# Designing an antibody Fv against a cyanobacterial XRE-family regulator

The target, an XRE-family transcriptional regulator from Cyanophyceae: MFLTATRMDMKELREKAGLSAEEAAFKLGVAHSTIRNWESGKTEPSLGVTKISELLRLYQCTFEQLEEAVRETRTKIH

The starting Fv, numbered sequentially along each chain: VH: QVQLVQSGAEVVKPGASVKVSCKASGYTFTNYNIHWVRQAPGQGLEWIGSIFPPLGFANYAQKFQGRATLTVDTSISTAYMELSRLRSDDTAVYYCTRSDLWSGRYMDVWGKGTTVTVSS VL: DIVMTQTPLSLSVTPGQPASISCKSSQSLPPDISYTYLSWYLQKPGQSPQSLIYKVSDRASGVPDRFSGSGSGTDFTLKISRVEAEDVGVYYCGQYRNLKYTFGSGTKVEIK

Folding the sequences together gives this model.
Amino acid sequence: MFLTATRMDMKELREKAGLSAEEAAFKLGVAHSTIRNWESGKTEPSLGVTKISELLRLYQCTFEQLEEAVRETRTKIH
Amino acid sequence: QVQLVQSGAEVVKPGASVKVSCKASGYTFTNYNIHWVRQAPGQGLEWIGSIFPPLGFANYAQKFQGRATLTVDTSISTAYMELSRLRSDDTAVYYCTRSDLWSGRYMDVWGKGTTVTVSS
Amino acid sequence: DIVMTQTPLSLSVTPGQPASISCKSSQSLPPDISYTYLSWYLQKPGQSPQSLIYKVSDRASGVPDRFSGSGSGTDFTLKISRVEAEDVGVYYCGQYRNLKYTFGSGTKVEIK
Repeated sequence: MFLTATRMDMKELREKAGLSAEEAAFKLGVAHSTIRNWESGKTEPSLGVTKISELLRLYQCTFEQLEEAVRETRTKIH
Repeated sequence: QVQLVQSGAEVVKPGASVKVSCKASGYTFTNYNIHWVRQAPGQGLEWIGSIFPPLGFANYAQKFQGRATLTVDTSISTAYMELSRLRSDDTAVYYCTRSDLWSGRYMDVWGKGTTVTVSS
Repeated sequence: DIVMTQTPLSLSVTPGQPASISCKSSQSLPPDISYTYLSWYLQKPGQSPQSLIYKVSDRASGVPDRFSGSGSGTDFTLKISRVEAEDVGVYYCGQYRNLKYTFGSGTKVEIK
């Protein structure tokens, strides 16, 4: 059973913005592997305040939604 | 019960600005994006831009970048579109519409439109 | 930016007959985007647009099952299995991608 939209993981947040991982990496100024590591749960965003603000703007989400997505990604074993 | 109610028709002169309001009711305003779409007489739909109400982040079609300004007042569930340096080819019906953030990214509720006429 | 091309520009249909409208995107989706945010809208004469289809093939609430959407990659189709008098109007596809929205040019459907 797949999760509903109210329990988005990191990949789903990026996809709802209509962005590829490559596009997200370019707009944020991070490596492509950084996006993939966030989405696999290997790492979480560890960015300065202004870069976090850019991420929220890019993914069209609140900080609380980003935090929930990080937690949701970690609880999914994939 | 979900509604988007737009401000009334405007007649403005070239070079002026216009600001159209869009008041939302019947849903949680901050759970949906607001888009602005215009339609010139006899023409198709043209996307102007969208705004993310929780943080006020706007995105614009390139054609409108620098002329259109989208804002929200979340305390009264209202979105605004301002278009500056108007010219005759800005004469159109201007719609606000909402899209969800979660599943479909489609415009599921539309305002009735605000006619803006740019007349010398 | 993406350009959405609709064909035909107009369509005259005998009542009860099928209609098919094509929408072509200038760019395909990258492989790491799982959903295509491609929608169809109907604007009846004198009215605001209304949603018909979202995510290529999902019907919006209250939309009759004679409307169906399909497609993938760059090519998308709206089909009306039996055109009725109330189906007259202009049909638009629209796509959400890269934080922006793009409409097709529109297809006028008439009864005749």

All structures and binding effects here come from prediction, not laboratory measurement.

## VH F57->Y / VL N98->F

VH F57 rests against target L56 and R57, while VL N98 touches target L19 and forms a backbone hydrogen bond with G18. How does this mutant affect affinity?

Predicted affinity decreases, so the starting design stays. The tyrosine keeps only target R57, and the phenylalanine lies against target E23 without the G18 bond. Either loss could contribute.

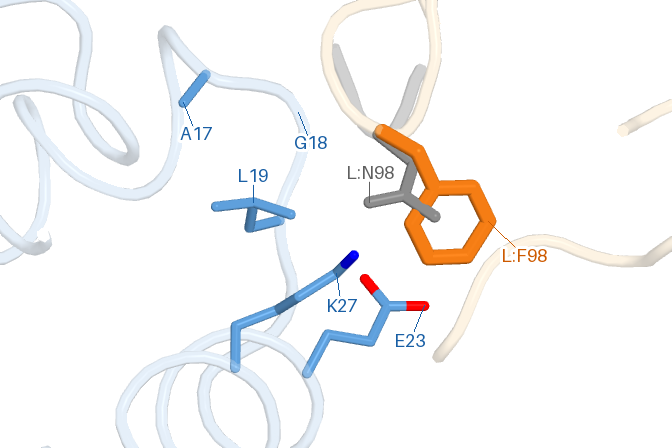
VL N98->F near target G18, L19 and E23, with the old side chain gray, the new one orange and target residues blue. Each close-up shows one of several predicted models, with close polar atoms joined by dashes; the text follows the consensus of the predictions, so the two can differ.

## VH F57->L / VH R105->L / VL R97->H

VH F57 contacts target L56 and R57. VH R105 hydrogen-bonds to target Q60 and the K16 backbone; VL R97 bonds to the target G18 backbone and pairs with E23. Is this mutant a stronger binder or a weaker one?

Much weaker, by prediction, and it is dropped. No reliable complex emerges. Leucine has no side-chain hydrogen-bond donor, and histidine is short and mostly neutral, so losing the arginines' polar contacts is a plausible cause.

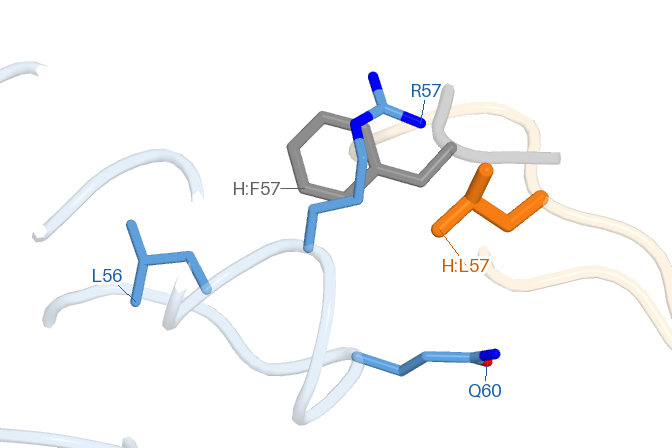
VH F57->L beside target L56, R57 and Q60.

## VL Y37->H / VL R97->D

VL Y37 leans on target K16, and VL R97 engages target G18 and E23. How would you characterise the binding outcome?

Predicted binding is severely impaired, and the mutant is discarded. Its placement is uncertain, but aspartate would put a negative charge where target E23 had a positive partner. The histidine's share is unknown.

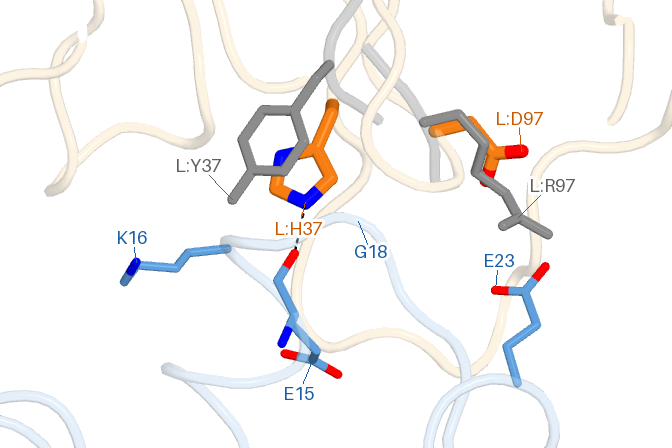
VL Y37->H / VL R97->D with target E15, K16, G18 and E23.

## VH F57->E / VH L101->D

VH F57 sits against target L56 and R57, while VH L101 grazes target M8 and K16. Do these substitutions leave binding intact?

Yes, predicted binding is essentially untouched, and the starting design remains. The glutamate trades target L56 for a salt bridge to R57, and the aspartate stays peripheral. VH L55 gains target R57, but VL D32 loses its salt bridge to target R14. Gains and losses may cancel.

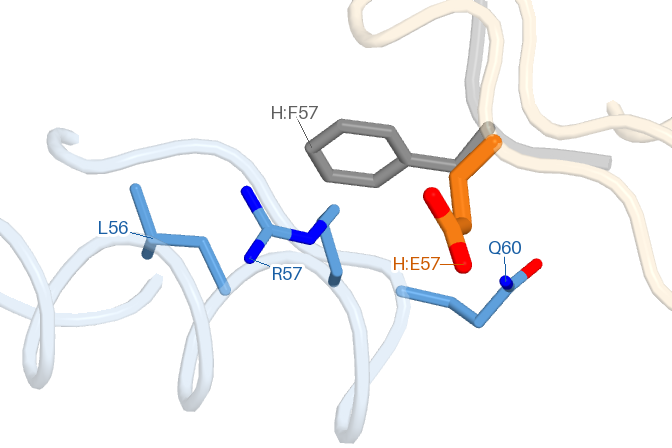
VH F57->E beside target L56, R57 and Q60.

## VL I33->V / VL L99->F

VL I33 touches target L19 and S20. VL L99 nestles among target A17, L58 and Q60, with a backbone bond to A17. What is the impact on binding?

Strongly negative, the model predicts, and neither substitution is kept. The complex cannot be placed confidently. A rigid ring may crowd the leucine's niche, while valine may cover less surface than isoleucine.

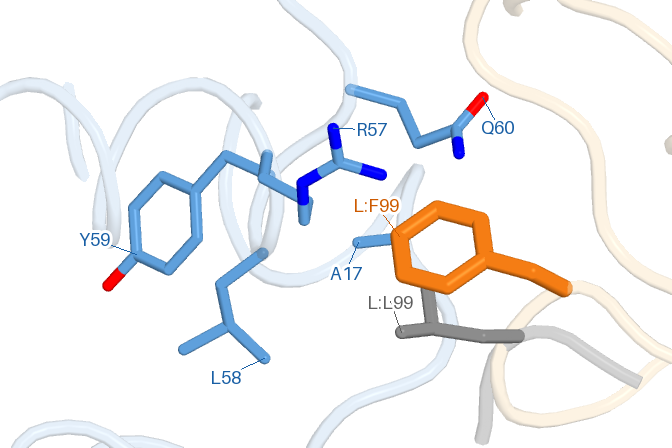
VL L99->F among target A17, L58 and Q60.

## VH F52->L / VL S34->R / VL Y37->R

VH F52 covers target Q60 and C61, VL S34 hydrogen-bonds to target E15, and VL Y37 contacts target K16. What happens to affinity?

Predicted affinity falls sharply, and the mutant is rejected. With no dependable structure the cause is open, though losing a flat ring or replacing a compact hydrogen-bonding serine could each disturb the fit.

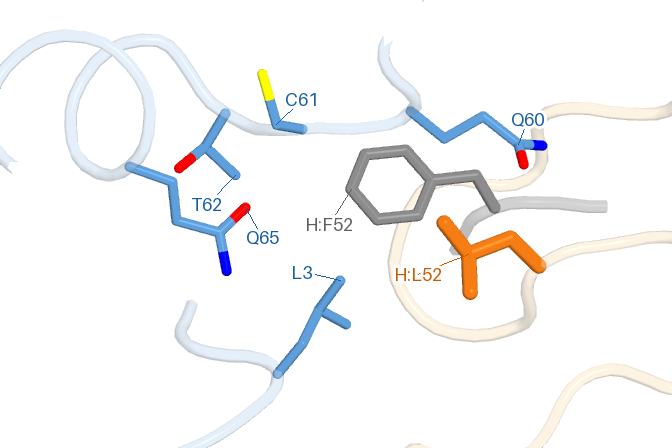
VH F52->L near target Q60, C61 and T62.

## VH F52->M / VL I33->Y

VH F52 lies over target Q60 and C61, and VL I33 against target L19 and S20. Does this mutant bind more strongly or more weakly?

Far more weakly, by prediction, so it is set aside. Again no trustworthy pose results. Both replacements of VH F52 remove its ring, suggesting that hydrophobicity alone is insufficient, but the bulky tyrosine could also be responsible.

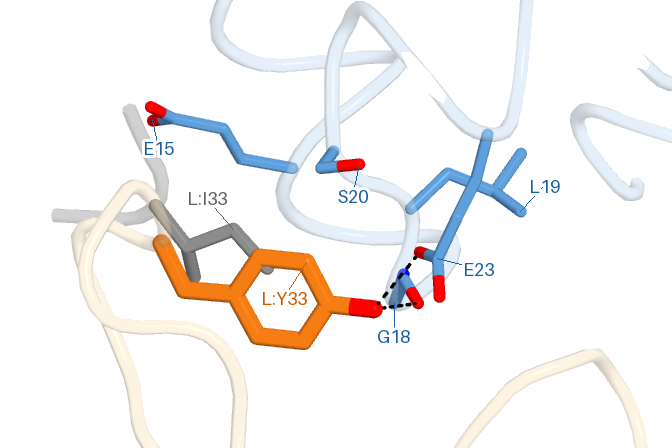
VL I33->Y near target L19 and S20.

## VH N59->H / VL L99->W

VH N59 brushes target Q60. VL L99 contacts target A17, L58 and Q60 and bonds to the A17 backbone. How does binding fare?

Predicted binding is badly impaired, leaving the starting design in place. The histidine settles against target Q60. The tryptophan reaches target L19 and K27 and bonds to the L58 backbone, but gives up A17. Its bulk may displace the loop, which new contacts need not repay.

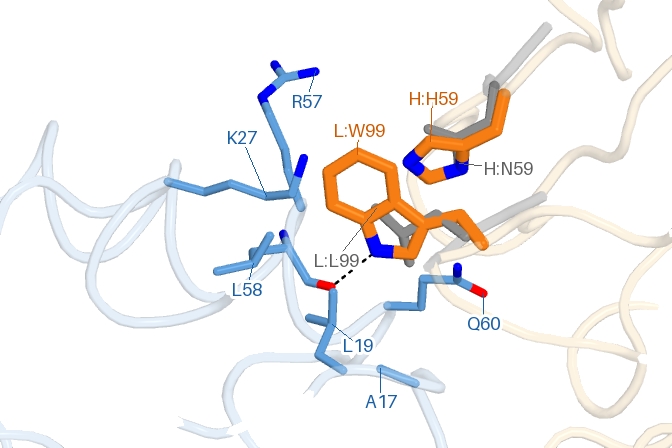
VH N59->H / VL L99->W with target A17, L19, K27, L58 and Q60.

## VH S50->N / VH N59->H

VH S50 has no persistent target contact, and VH N59 only skims target Q60. Is binding preserved?

Yes, and it is predicted to improve, making this the best design so far. The asparagine just reaches target Q60, and the histidine lies against R57 and Q60. VH F52 gains target T62, and VL L99 gains target K27. The larger side chains probably fill space around Q60. Histidine's presence here also points to tryptophan as the previous mutant's problem.

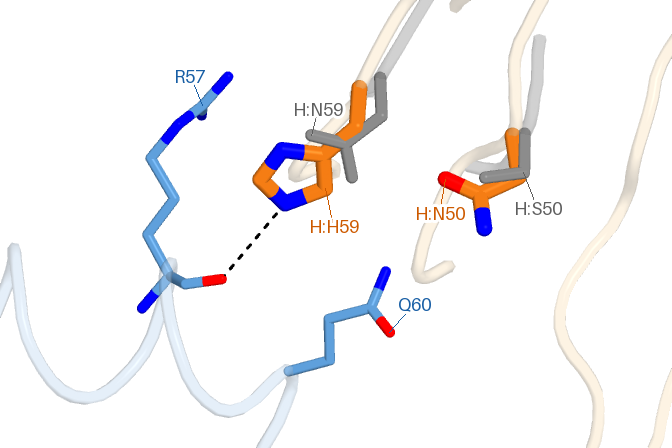
VH S50->N / VH N59->H beside target R57 and Q60.

## VH N31->T / VH P54->L / VL S34->D

VH N31 grazes target F2, L3 and T4, VH P54 touches target L3, and VL S34 hydrogen-bonds to target E15. How would you describe the impact?

Negative, most likely, so the best design so far stands. The threonine and leucine merely brush target M1 and T62, respectively. The aspartate keeps the backbone bond and pairs with target K11, but sits near the like-charged E15. Repulsion may contribute, as may VH contacts lost at target Q60, C61 and T62.

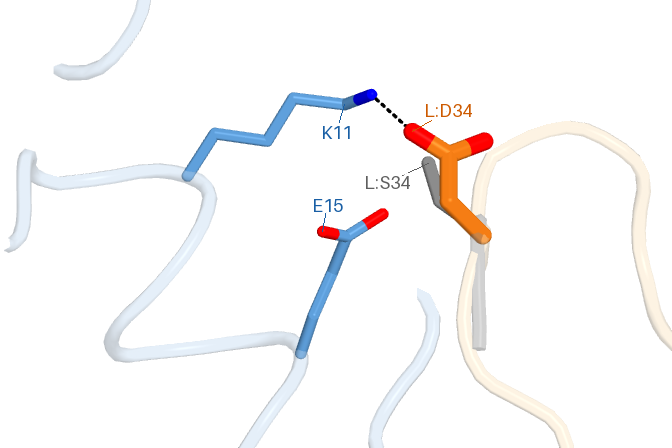
VL S34->D with target K11 and E15.

## VH P54->L / VL D32->W / VL L99->W

VH P54 contacts target L3. VL D32 pairs with target R14 and meets S20 and A21; VL L99 bonds to target A17 and touches L19, K27 and L58. What is the effect on affinity?

Predicted affinity drops steeply, and nothing is carried forward. No credible pose is found. Removing a salt bridge and again enlarging VL L99 are both plausible causes.

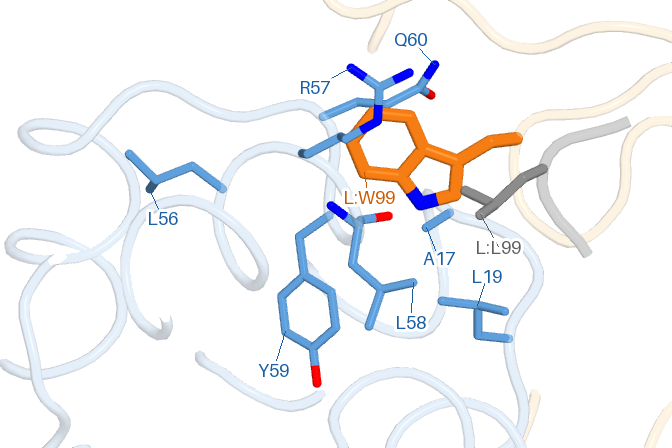
VL L99->W laid onto the earlier design's pose, near target A17, L19 and L58.

## VH S103->Q / VL P30->G

VH S103 lightly contacts target K16, and VL P30 rests on target S20. Which describes this mutant: stronger or weaker?

Stronger, by prediction, and it becomes the best design so far. Neither new residue holds a steady contact. VL I33 gains target E15 and G18, and VL Y37 gains G18, although some contacts at target R14, Q60 and T62 disappear. Glycine may let CDR-L1 resettle, but its effect cannot be separated from the glutamine's.

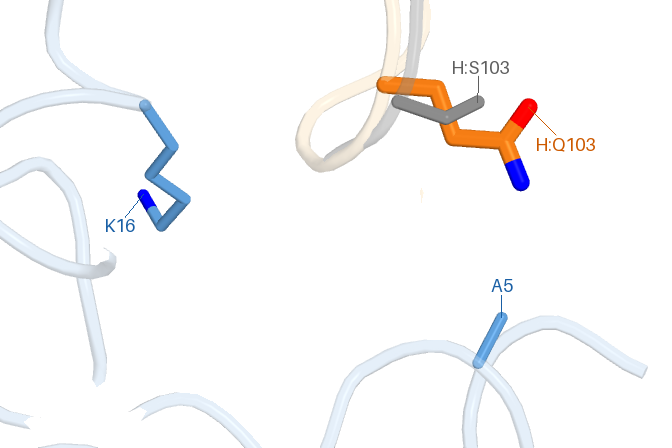
VH S103->Q near target A5 and K16.

## VL Y37->L / VL N98->F

VL Y37 now bonds to the target E15 backbone and touches G18. VL N98 shares a backbone bond with target G18 and contacts E23. What binding outcome do you expect?

Predicted binding is greatly impaired, and the mutant is dropped. Leucine scarcely reaches target G18, while phenylalanine keeps only target E23. Losing these hydrogen bonds probably outweighs the VH contacts regained at target Q60 and T62.

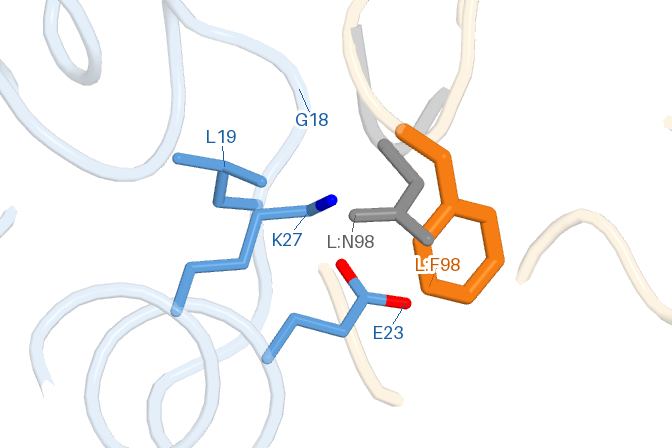
VL N98->F near target G18 and E23.

## VL P31->E / VL K100->P / VL Y101->F

None of these binder residues contacts the target consistently. Does replacing them leave binding intact?

Yes, and predicted binding improves, so this is now the best design so far. The pose shifts, and only the phenylalanine among them meets the target, at G18. VH N50 gains a hydrogen bond to target Q60 as VH N33 loses one. VH F52 and L55 reach target T62, while VH H59 and W102 let go of target R57 and L13, respectively. Reshaped loops may seat the Fv better, though no single substitution can be credited.

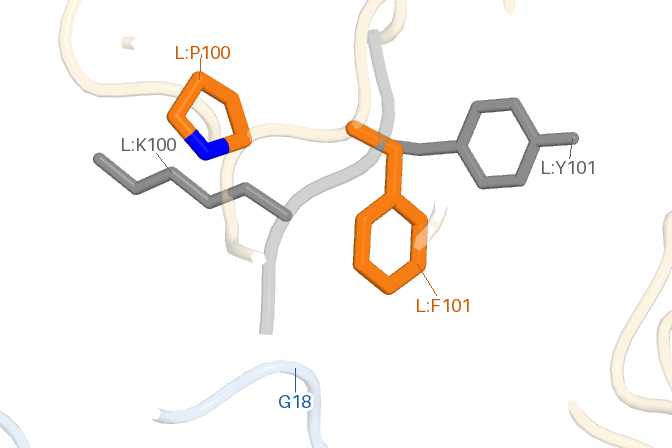
VL K100->P / VL Y101->F near target G18, with the old binder laid onto the new pose.

## VH R105->Y / VL D32->E

VH R105 lies along target K16 and bonds to the E15 and K16 backbone. VL D32 now pairs with target K11. What impact do these substitutions have?

A strongly negative one is predicted, and they are not kept. The glutamate preserves the salt bridge, while the tyrosine touches target M8 and K16 without hydrogen bonds. Arginine's hold on the backbone is the likelier loss.

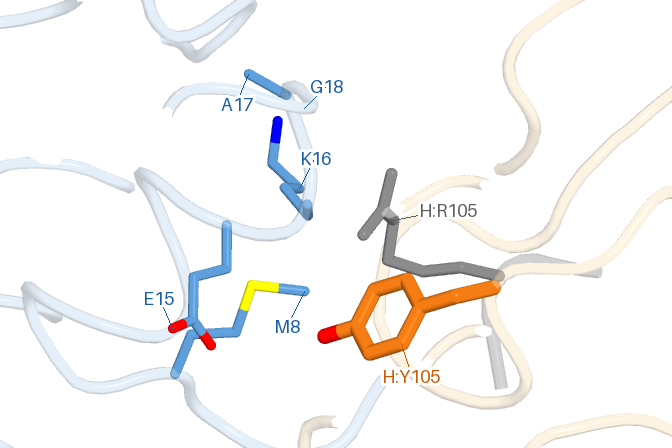
VH R105->Y near target M8, E15 and K16.

## VH L101->F / VL Y37->R

VH L101 contacts target K16, and VL Y37 touches and hydrogen-bonds to target E15. How does affinity respond?

There is no discernible predicted effect, so the best design so far remains. The phenylalanine adds target M8, and the arginine forms a salt bridge with target E15. One polar link probably stands in for another. The arginine also appeared in a far weaker mutant earlier, so its companions or the pose seem to matter.

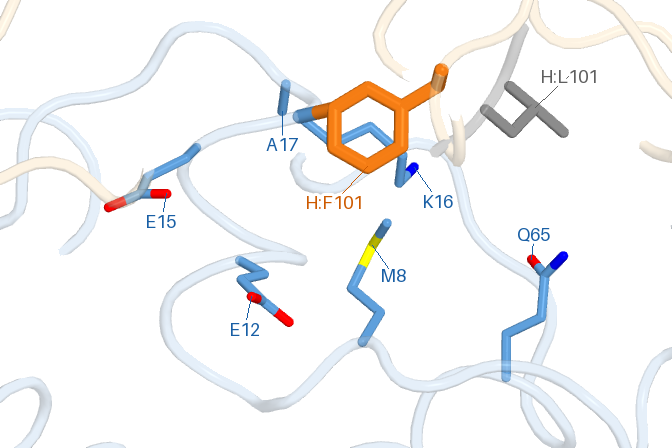
VH L101->F near target M8 and K16.

## VH N31->D / VL G30->S / VL I33->M

VH N31 and VL G30 make no lasting target contact, while VL I33 rests against target E15. Is the mutant stronger or weaker?

Weaker, by prediction, and it is discarded. Methionine still touches target E15 and the other new residues stay clear, so the contacts do not explain the decline.

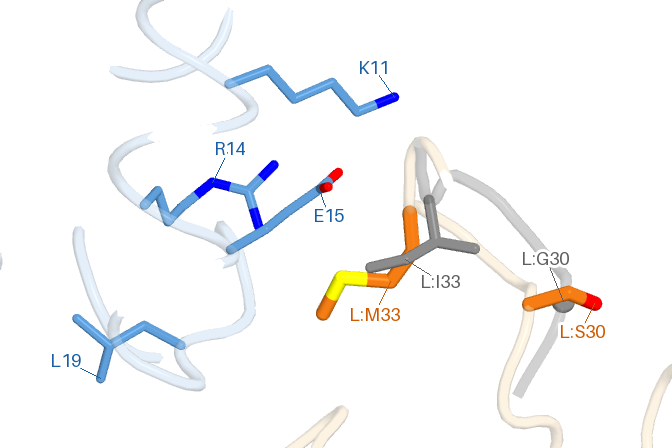
VL G30->S / VL I33->M near target K11, R14 and E15.

## VH N31->D / VL I33->M / VL Y96->F

VL I33 touches target E15; VH N31 and VL Y96 have no steady target partner. How would you characterise this mutant's binding?

It is predicted to be severely impaired, and the mutant is rejected. No new residue holds the target. VL D32 loses its salt bridge to target K11 and VL S34 its bonds to target E15, though VL Y35 gains a bond to target E12. The tyrosine hydroxyl may support the loops indirectly, but this mutant also differs from the previous one at VL 30.

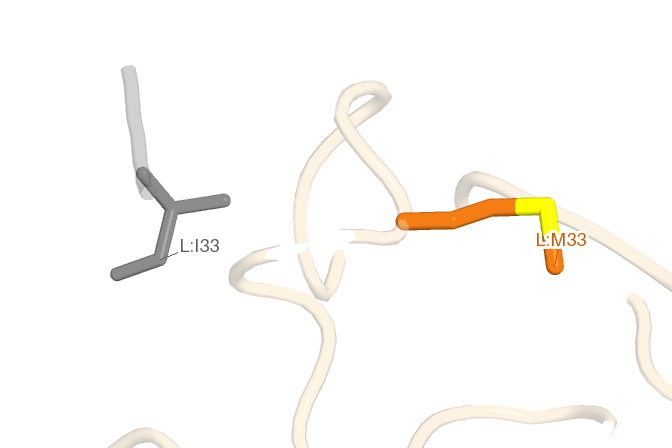
VL I33->M with the old binder laid onto the new pose and no target residue close enough to draw.

## The best design overall

The final design carries VH S50->N / VH N59->H / VH S103->Q / VL P30->G / VL P31->E / VL K100->P / VL Y101->F. It is predicted to bind far better than the start, with a confidently modelled interface.

Its sequence: VH: QVQLVQSGAEVVKPGASVKVSCKASGYTFTNYNIHWVRQAPGQGLEWIGNIFPPLGFAHYAQKFQGRATLTVDTSISTAYMELSRLRSDDTAVYYCTRSDLWQGRYMDVWGKGTTVTVSS VL: DIVMTQTPLSLSVTPGQPASISCKSSQSLGEDISYTYLSWYLQKPGQSPQSLIYKVSDRASGVPDRFSGSGSGTDFTLKISRVEAEDVGVYYCGQYRNLPFTFGSGTKVEIK

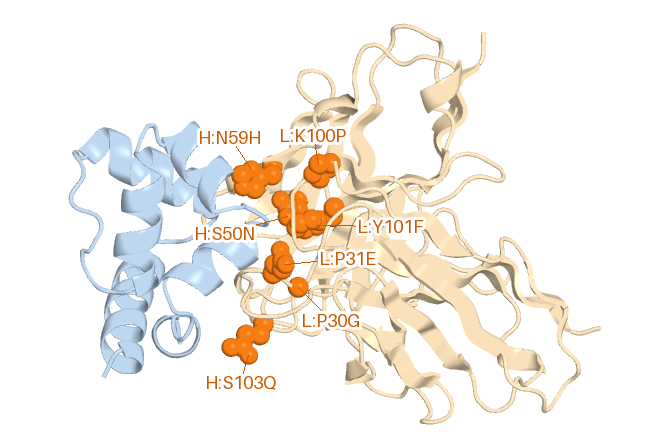
The final complex, with the target pale blue, the binder pale orange and side chains that differ from the start as orange spheres.

## What this target wants

Around target L56 to T62, the predictions favor rings and hydrogen-bonding side chains from CDR-H2. VH N50 bonds to target Q60, VH H59 to the target L58 backbone, and VH F52 covers target Q60 to T62. VH F57 also lies here, though glutamate appears tolerated in its place.

Around target K11 to G18, they favor well-placed polar partners: an acid at VL 32 for target K11, serine at VL 34 and tyrosine or arginine at VL 37 for target E15, and arginine at VH 105 for the target backbone. VL L99 and F101 close against target G18, and VH W102 covers target A5 and T6.

The predictions disfavor aromatics at VL 98 and 99, an acid at VL 34, and replacing VH F52, VH R105, VL I33 or VL R97. Every substitution was tested alongside others, so these preferences remain inferences.